Designing a minibinder for a lipocalin family protein

The target was a lipocalin family protein from Aquimarina.

Target sequence: MNKRLPTYALLSVVLFFGMYSCGSNDANTSNATIIGTWQLQQEFSNEGEDTPFKEFPLSPCEKLTTLEVLVTRKFVENSYYEDFGTGGECIKHTEETRGGWKEESDGGYYFSYEKKNLLSFTKSDAILKDGNLEITVVYNDPDVGDDTTLKFIYSRMQSTN

Starting binder sequence: GLEIKKVLSISVPIDKEEGLIFIHAFLESKKGELVELRAVVFLDKNGNITDIQVRVPVLKKLQ

Structure prediction before any mutation:
């Protein structure tokens, strides 16, 4: 299924949706492997620039968190947490984290987050590593007084029916 | 630093077998910001605290 998109001079960077769908060796399709549903497995952070990374344990409910990376160049993350005092009931966050993604020239990926969702950061970098999706974000932690790097490891969820 | 006006929600699940206390809260700062606090308290077999890890990102303005 080859769809020839009209080539626009419109910001050559952003709007070639579908350009990657042609066959063989032309408009390279290298981004197909990020598309899918990913499940949160691990989180790491440091506590300031040049400090060592340390794993931040996730609760069982937090590991239900999913990240959908869509062919439309969008993504949606659904996060979970445990309800206060219920002894383990998992509550899905009512607000999804949403945004867009694009591939970088070095083979990595770039995520831009919608402001209304909203995070203390507006972007993150991502790579595929050992079959997992590794997302890195930097934010300023008010308790550290310096930039903190967060690293999230997601595993690919298997498709069902 | 971060000054808190009120607690919007809080969850404190406990995993006694792993010796972990999870703390997850949504807070409003005095600047009107939504803050997500996540912490894990590590316990030894006698119930003594051996470590505490905390994350407190500011998410957005509420107003």
């Amino acid at each position: 299924m080859n769809k020839r998109l009209p080539t626009y001079a419109l910001l050559s960077v952003v709007l070639f949706f579908g350009m990657y769908s042609c066959g063989s060796n032309d408009a390279n399709t290298s981004n197909a492997t990020i598309i899918g549903t990913w499940q949160l497995q691990q989180e790491f952070s440091n506590e300031g620039e040049d400090t060592p990374f340390k794993e931040f344990p996730l609760s069982p409910c937090e590991k239900l968190t999913t990240l959908e990376v869509l062919v439309t160049r969008k993504f949606v993350e659904n996060s979970y947490y445990e309800d206060f005092g219920t002894g383990g009931e998992c509550i899905k966050h009512t607000e999804e984290t949403r945004g867009g993604w694009k591939e970088e020239s070095d083979g990595g990926y770039y995520f831009s987050y919608e402001k209304k969702n909203l995070l203390s950061f507006t972007k993150s970098d991502a790579i595929l590593k050992d079959g997992n999706l590794e997302i890195t974000v930097v934010y300023n932690d008010p308790d550290v007084g310096d930039d903190t790097t967060l690293k999230f490891i997601y595993s690919r969820m298997q498709s069902t029916n | 630093g971060l000054e808190i006006k009120k607690v919007l929600s809080i969850s404190v699940p406990i995993d006694k077998e792993e010796g972990l206390i999870f703390i997850h809260a949504f807070l409003e700062s005095k600047k009107g910001e939504l803050v997500e606090l996540r912490a894990v308290v590590f316990l030894d077999k006698n119930g003594n605290i051996t470590d505490i890890q905390v994350r407190v990102p500011v998410l957005k303005k509420l107003q």

Every structure and outcome here came from computational prediction, and none was measured in an experiment.

1. The starting binder was the first template, the design to beat. The mutation Ile10→Val shortened a first-strand side chain that rested against target Phe84. The candidate's predicted binding fell far below the template's. It could not be placed confidently on the target, leaving the cost of one methyl group unexplained.

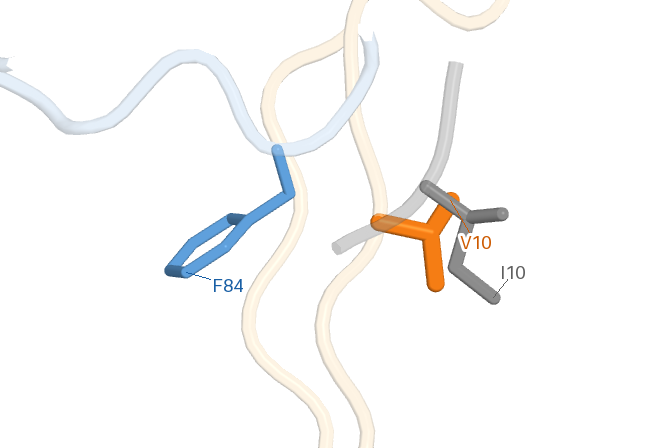
Ile10→Val beside target Phe84, with the old side chain in gray, the new one in orange and the target in blue. These views use one predicted model apiece and draw its polar contacts as dashes; the discussion ignores those that don't recur across predictions.

2. Leu2→Phe, Ala39→Gln and Val58→Glu came together. Binder Leu2 had no steady partner, Ala39 grazed target Phe56, and Val58 brushed target Ser120 and Pro142. As a group, they appeared to disfavor predicted binding. No reliable pose emerged, and no single mutation could be blamed.

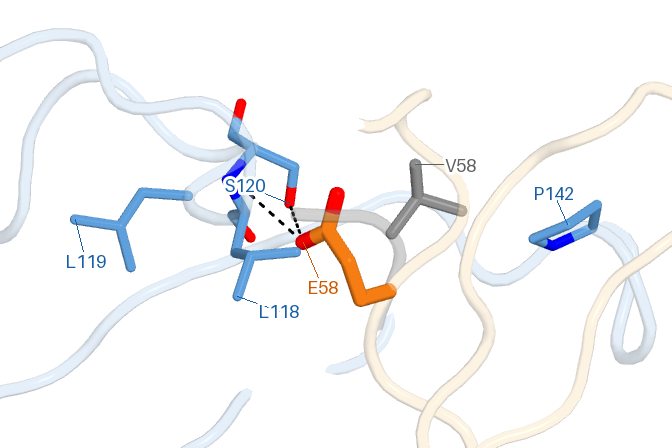
Val58→Glu with target Leu118, Leu119, Ser120 and Pro142.

3. Ser11→Asp, Phe22→Trp and Phe26→Tyr altered the first two strands. Ser11 hydrogen-bonded to the backbone of target Glu82, Phe22 lay across target Pro57, Leu58 and Ser59, and Phe26 met target His93. Introduced into the template, they produced a large loss in predicted binding. The pose was uncertain, though added charge or bulk may have fitted poorly.

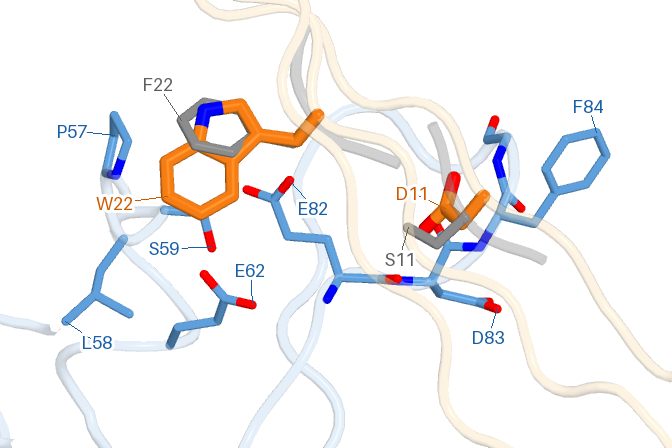
Ser11→Asp and Phe22→Trp, laid onto the template's pose, near target Pro57 to Ser59 and Glu82 to Gly85.

4. Ile10→Leu moved the branch point of the side chain touching target Phe84. This candidate's predicted binding paralleled the template's. Leucine only grazed Phe84, while binder Arg55 gained a salt bridge to target Glu43. Close packing here seemed dispensable, and the template kept isoleucine.

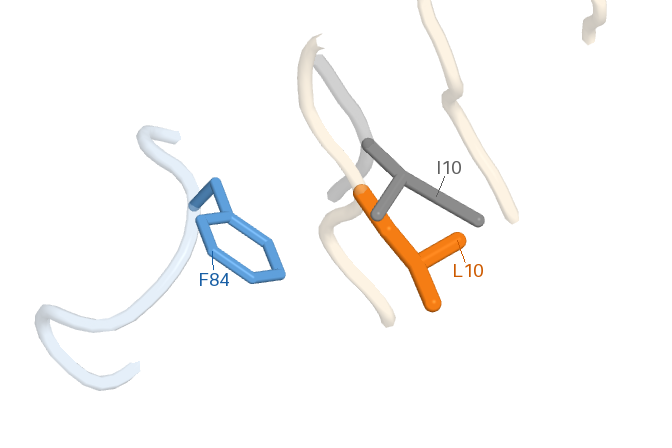
Ile10→Leu beside target Phe84.

5. Asp51→Ser removed a fourth-strand charge that paired with target Lys54. Taken on its own, it appeared to disfavor predicted binding. The model settled on no clear pose, but serine cannot form a salt bridge, which may have contributed.

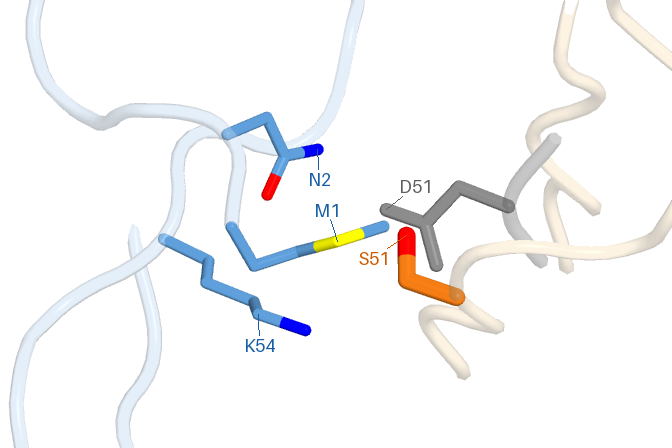
Asp51→Ser with target Met1, Asn2 and Lys54.

6. Glu36→Ala trimmed a third-strand residue with no steady target contact. In the template, it produced a large loss in predicted binding. The resulting complex was uncertain, and the earlier contacts offered no explanation.

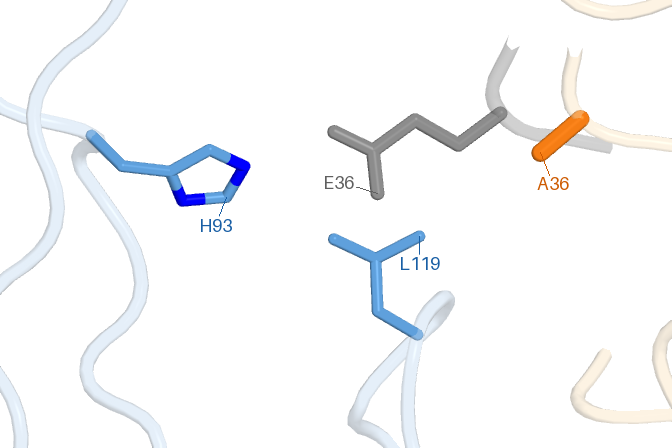
Glu36→Ala with target His93 and Leu119.

7. Gln53→Leu made a fourth-strand side chain against target Phe56 hydrophobic. Predicted binding roughly matched the template's, and the mutation was not kept. In a shifted pose, leucine touched target Lys54 and Phe56, while binder Arg55 reached target Glu43 and Leu150. Either side chain seemed able to cover the aromatic ring.

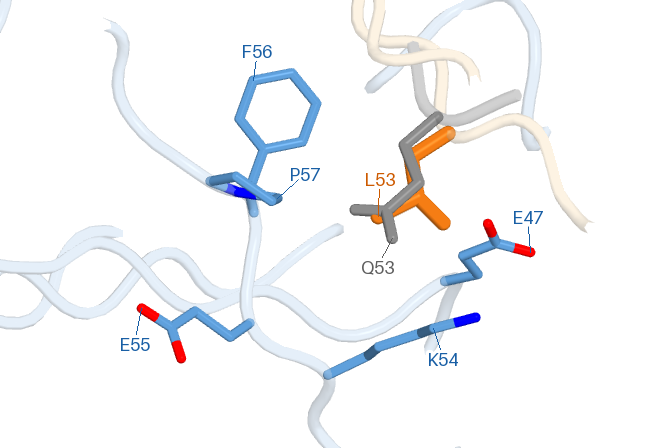
Gln53→Leu with target Glu47 and Lys54 to Pro57.

8. Pro13→Tyr changed a first-strand residue touching target Glu82, alongside Val56→Ile and Val58→Ile in a loop that skimmed the target around Pro142. Together they appeared to favor predicted binding, and this candidate became the template. The pose shifted, with Tyr13 reaching target Pro60 as well as Glu82. Ile56 had no steady contact, Ile58 brushed target Asn117 and Leu118, and binder Glu36 gained a hydrogen bond to target His93. Aromatic rings pack well against proline, so tyrosine may have helped, but its effect was not isolated.

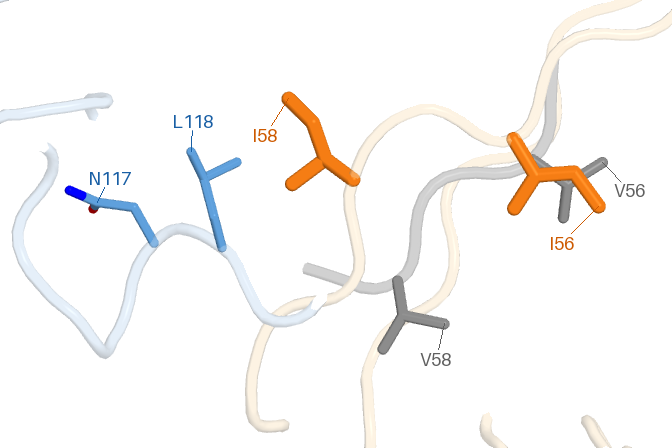
Val56→Ile and Val58→Ile near target Asn117 and Leu118, with the earlier binder laid onto the candidate's pose.

9. Val12→Ser, Phe22→Trp and Leu59→Ile changed residues that touched target Phe84, Pro57 to Ser59, and Leu119, respectively. They produced a large loss in predicted binding. The binder moved, and although Trp22 hydrogen-bonded to the backbone of target Pro57, Ser12 and Ile59 made only glancing contacts, and binder Gln53 left target Phe56. Looser packing may have outweighed the new bond.

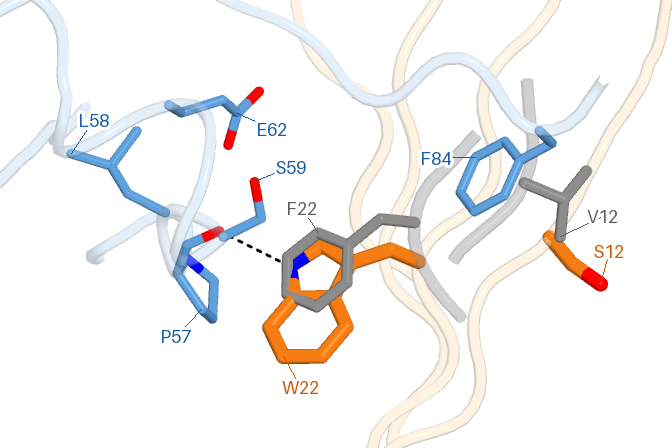
Phe22→Trp and Val12→Ser with target Pro57 to Ser59, Glu62 and Phe84.

10. Ile10→Ala cut back a side chain that by now only grazed target Phe84. The candidate outperformed the template in predicted binding and replaced it. Alanine also grazed Phe84, but the pose shifted, and binder Ile58 formed backbone hydrogen bonds with target Leu119 and Ser120, while binder Asp51 lost its salt bridge. The new backbone pairing may explain the gain. Size alone could not, given valine's poor showing in the earlier template.

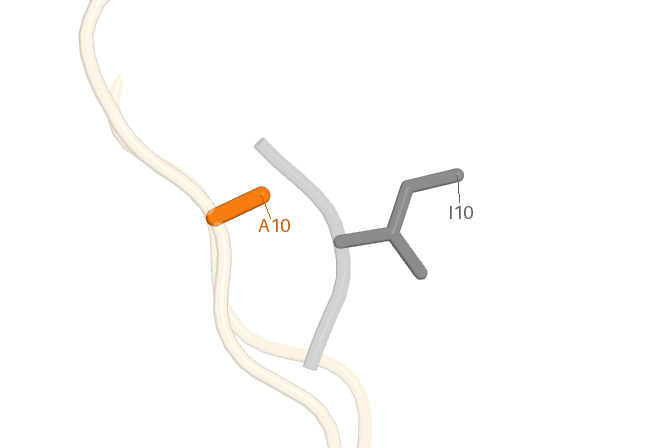
Ile10→Ala, with no target residue close enough to draw.

11. Glu36→His replaced the acid that hydrogen-bonded to target His93. On its own, it appeared to strongly disfavor predicted binding. Histidine found no steady partner, binder Phe26 lost target His93, and the backbone bond between binder Ile58 and target Leu119 disappeared. Glutamate may have helped seat the wider interface.

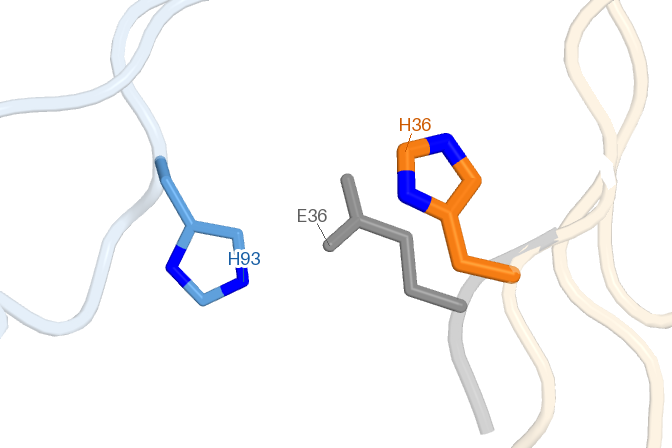
Glu36→His beside target His93.

12. Glu36→Arg reversed the charge of that same partner of target His93. It produced a large loss in predicted binding. Arginine formed a salt bridge with target Glu62, but the same contacts of binder Phe26 and Ile58 vanished. With alanine and histidine also faring badly, the position seemed to prefer glutamate's charge or shape.

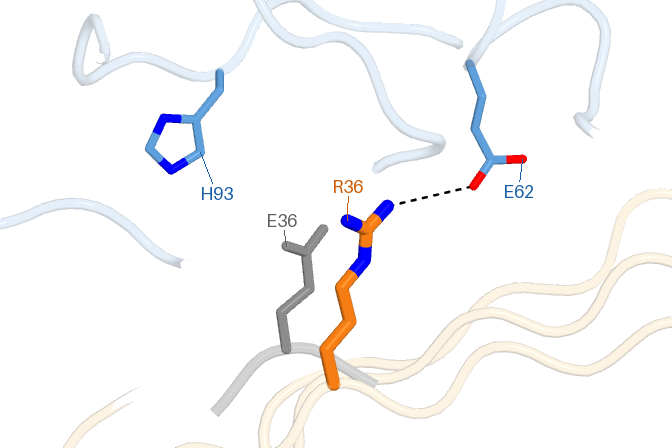
Glu36→Arg with target Glu62 and His93.

13. Phe22→Leu removed the second-strand ring lying across target Pro57, Leu58 and Ser59. The candidate underperformed the template in predicted binding. Leucine touched the same residues, but binder Ile58 lost its backbone bond to target Leu119. A broad, flat ring probably covered this stretch better.

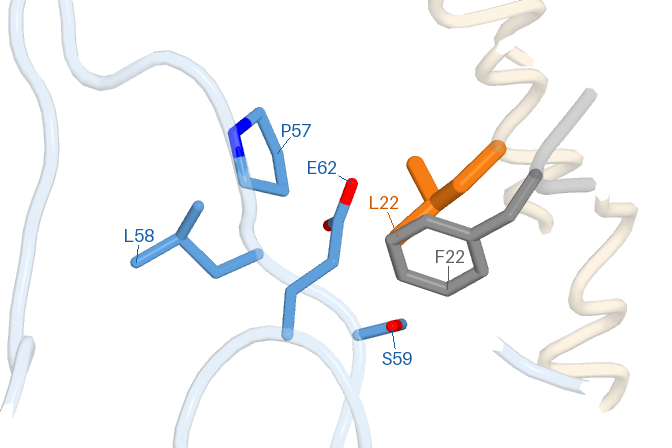
Phe22→Leu with target Pro57 to Ser59 and Glu62.

14. Phe42→His put a smaller, polar ring at a third-strand position touching target Pro57. Taken alone, it appeared to favor predicted binding, and it joined the template. Histidine kept the proline contact, binder Asp51 regained its salt bridge to target Lys54, and binder Gln53 hydrogen-bonded to the backbone of target Glu55. The smaller ring may have let the neighboring strand settle against this target loop.

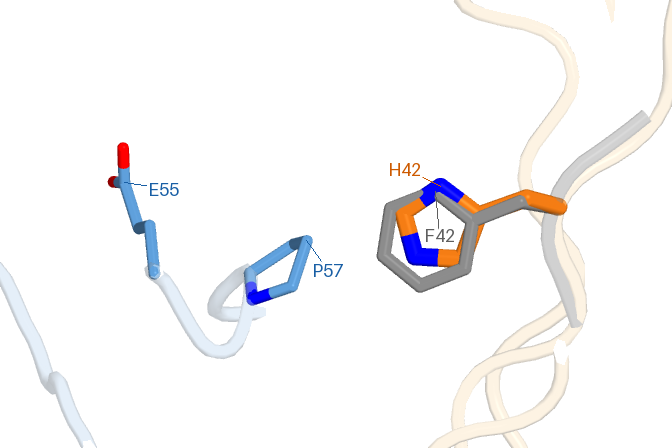
Phe42→His with target Glu55 and Pro57.

15. Phe22→Pro exchanged the ring covering target Pro57 to Ser59 for a short, rigid residue. It produced a large loss in predicted binding. The new residue made no lasting target contact. Proline also lacks the backbone hydrogen used in strand pairing, so it may have disturbed the binder's sheet.

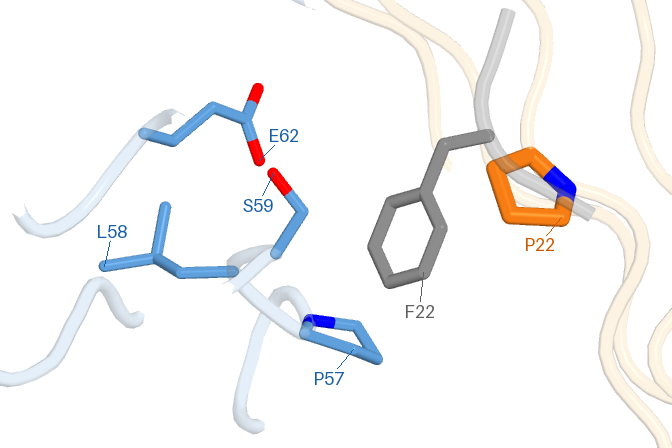
Phe22→Pro with target Pro57 to Ser59 and Glu62.

16. Leu2→Tyr, Arg38→Glu and Val40→Met were combined. The backbone of Leu2 bonded to target Asp143, Arg38 formed salt bridges with target Glu43 and Glu62, and Val40 sat against target Phe56 and Pro57. Predicted binding fell far short of the template's. No dependable pose emerged. Repulsion between Glu38 and the target's glutamates was a plausible cause, though it was not tested alone.

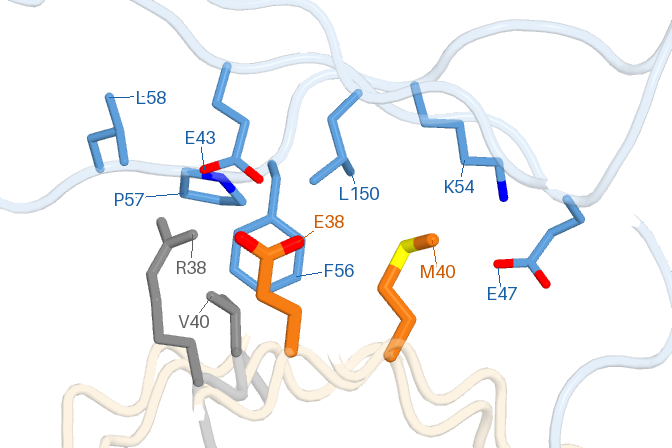
Arg38→Glu and Val40→Met with target residues including Glu43, Phe56 and Pro57.

17. Asp51→Pro replaced the fourth-strand partner of target Lys54. By itself, it appeared to strongly disfavor predicted binding. The binder's placement was unresolved. Like serine, proline removed the charge, and it may also have distorted the strand.

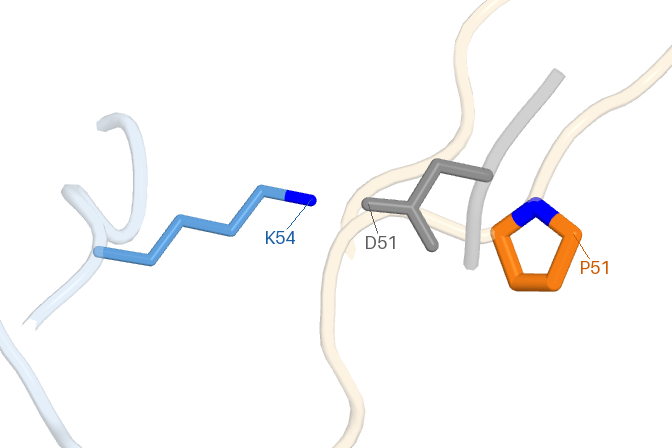
Asp51→Pro, laid onto the template's pose, beside target Lys54.

18. Leu2→Tyr, Phe22→Val and Arg38→His changed the residues meeting target Asp143, Pro57 to Ser59, and the Glu43 and Glu62 pair, respectively. Introduced into the template, they produced a large loss in predicted binding. There was no trustworthy pose to inspect, but losing both an aromatic surface and a long, positive side chain was probably costly.

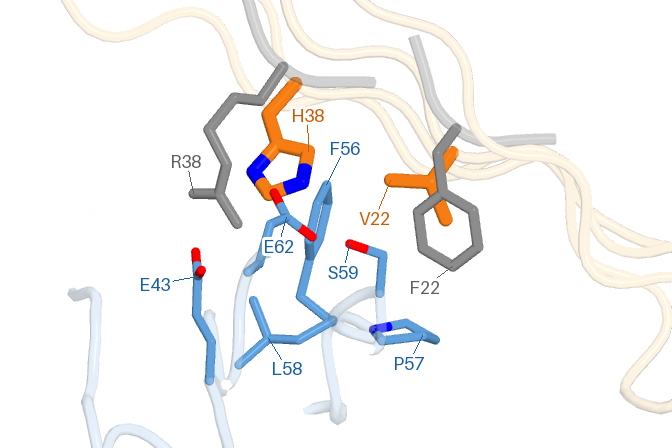
Arg38→His and Phe22→Val with target Glu43, Phe56 to Ser59 and Glu62.

The best design was candidate 14, whose predicted binding was far better than the starting binder's. It had a confidently modelled interface and carried Ile10→Ala, Pro13→Tyr, Phe42→His, Val56→Ile and Val58→Ile.

Final binder sequence: GLEIKKVLSASVYIDKEEGLIFIHAFLESKKGELVELRAVVHLDKNGNITDIQVRIPILKKLQ

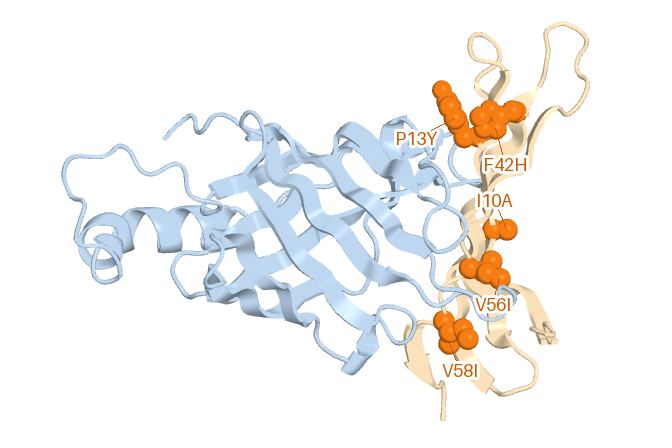
The final complex, with the target in pale blue, the binder in pale orange and side chains that differ from the start as orange spheres.

The predictions favored a binder that covered the target loop from Lys54 to Ser59, using phenylalanine at binder position 22, valine at 40, histidine at 42 and glutamine at 53, where leucine was also tolerated. Complementary charges surrounded that patch: binder Arg38 faced target Glu43 and Glu62, binder Arg55 faced target Glu43, and binder Asp51 faced target Lys54. Elsewhere, the rings of binder Tyr13, His24 and Phe26 met target Pro60, Tyr81 and His93, and the binder backbone at 58 and 59 paired with target Leu119 and Ser120. Many of these positions were never varied alone, so their roles rest largely on the modelled contacts.

The predictions also favored alanine at binder position 10 and glutamate at 36, although neither was a steady contact in the final complex. They argued against proline at strand positions 22 and 51, against replacing Phe22, and against removing the charges at 36, 51 and probably 38. A new hydrogen bond or salt bridge did not ensure better predicted binding when other contacts were lost along the way.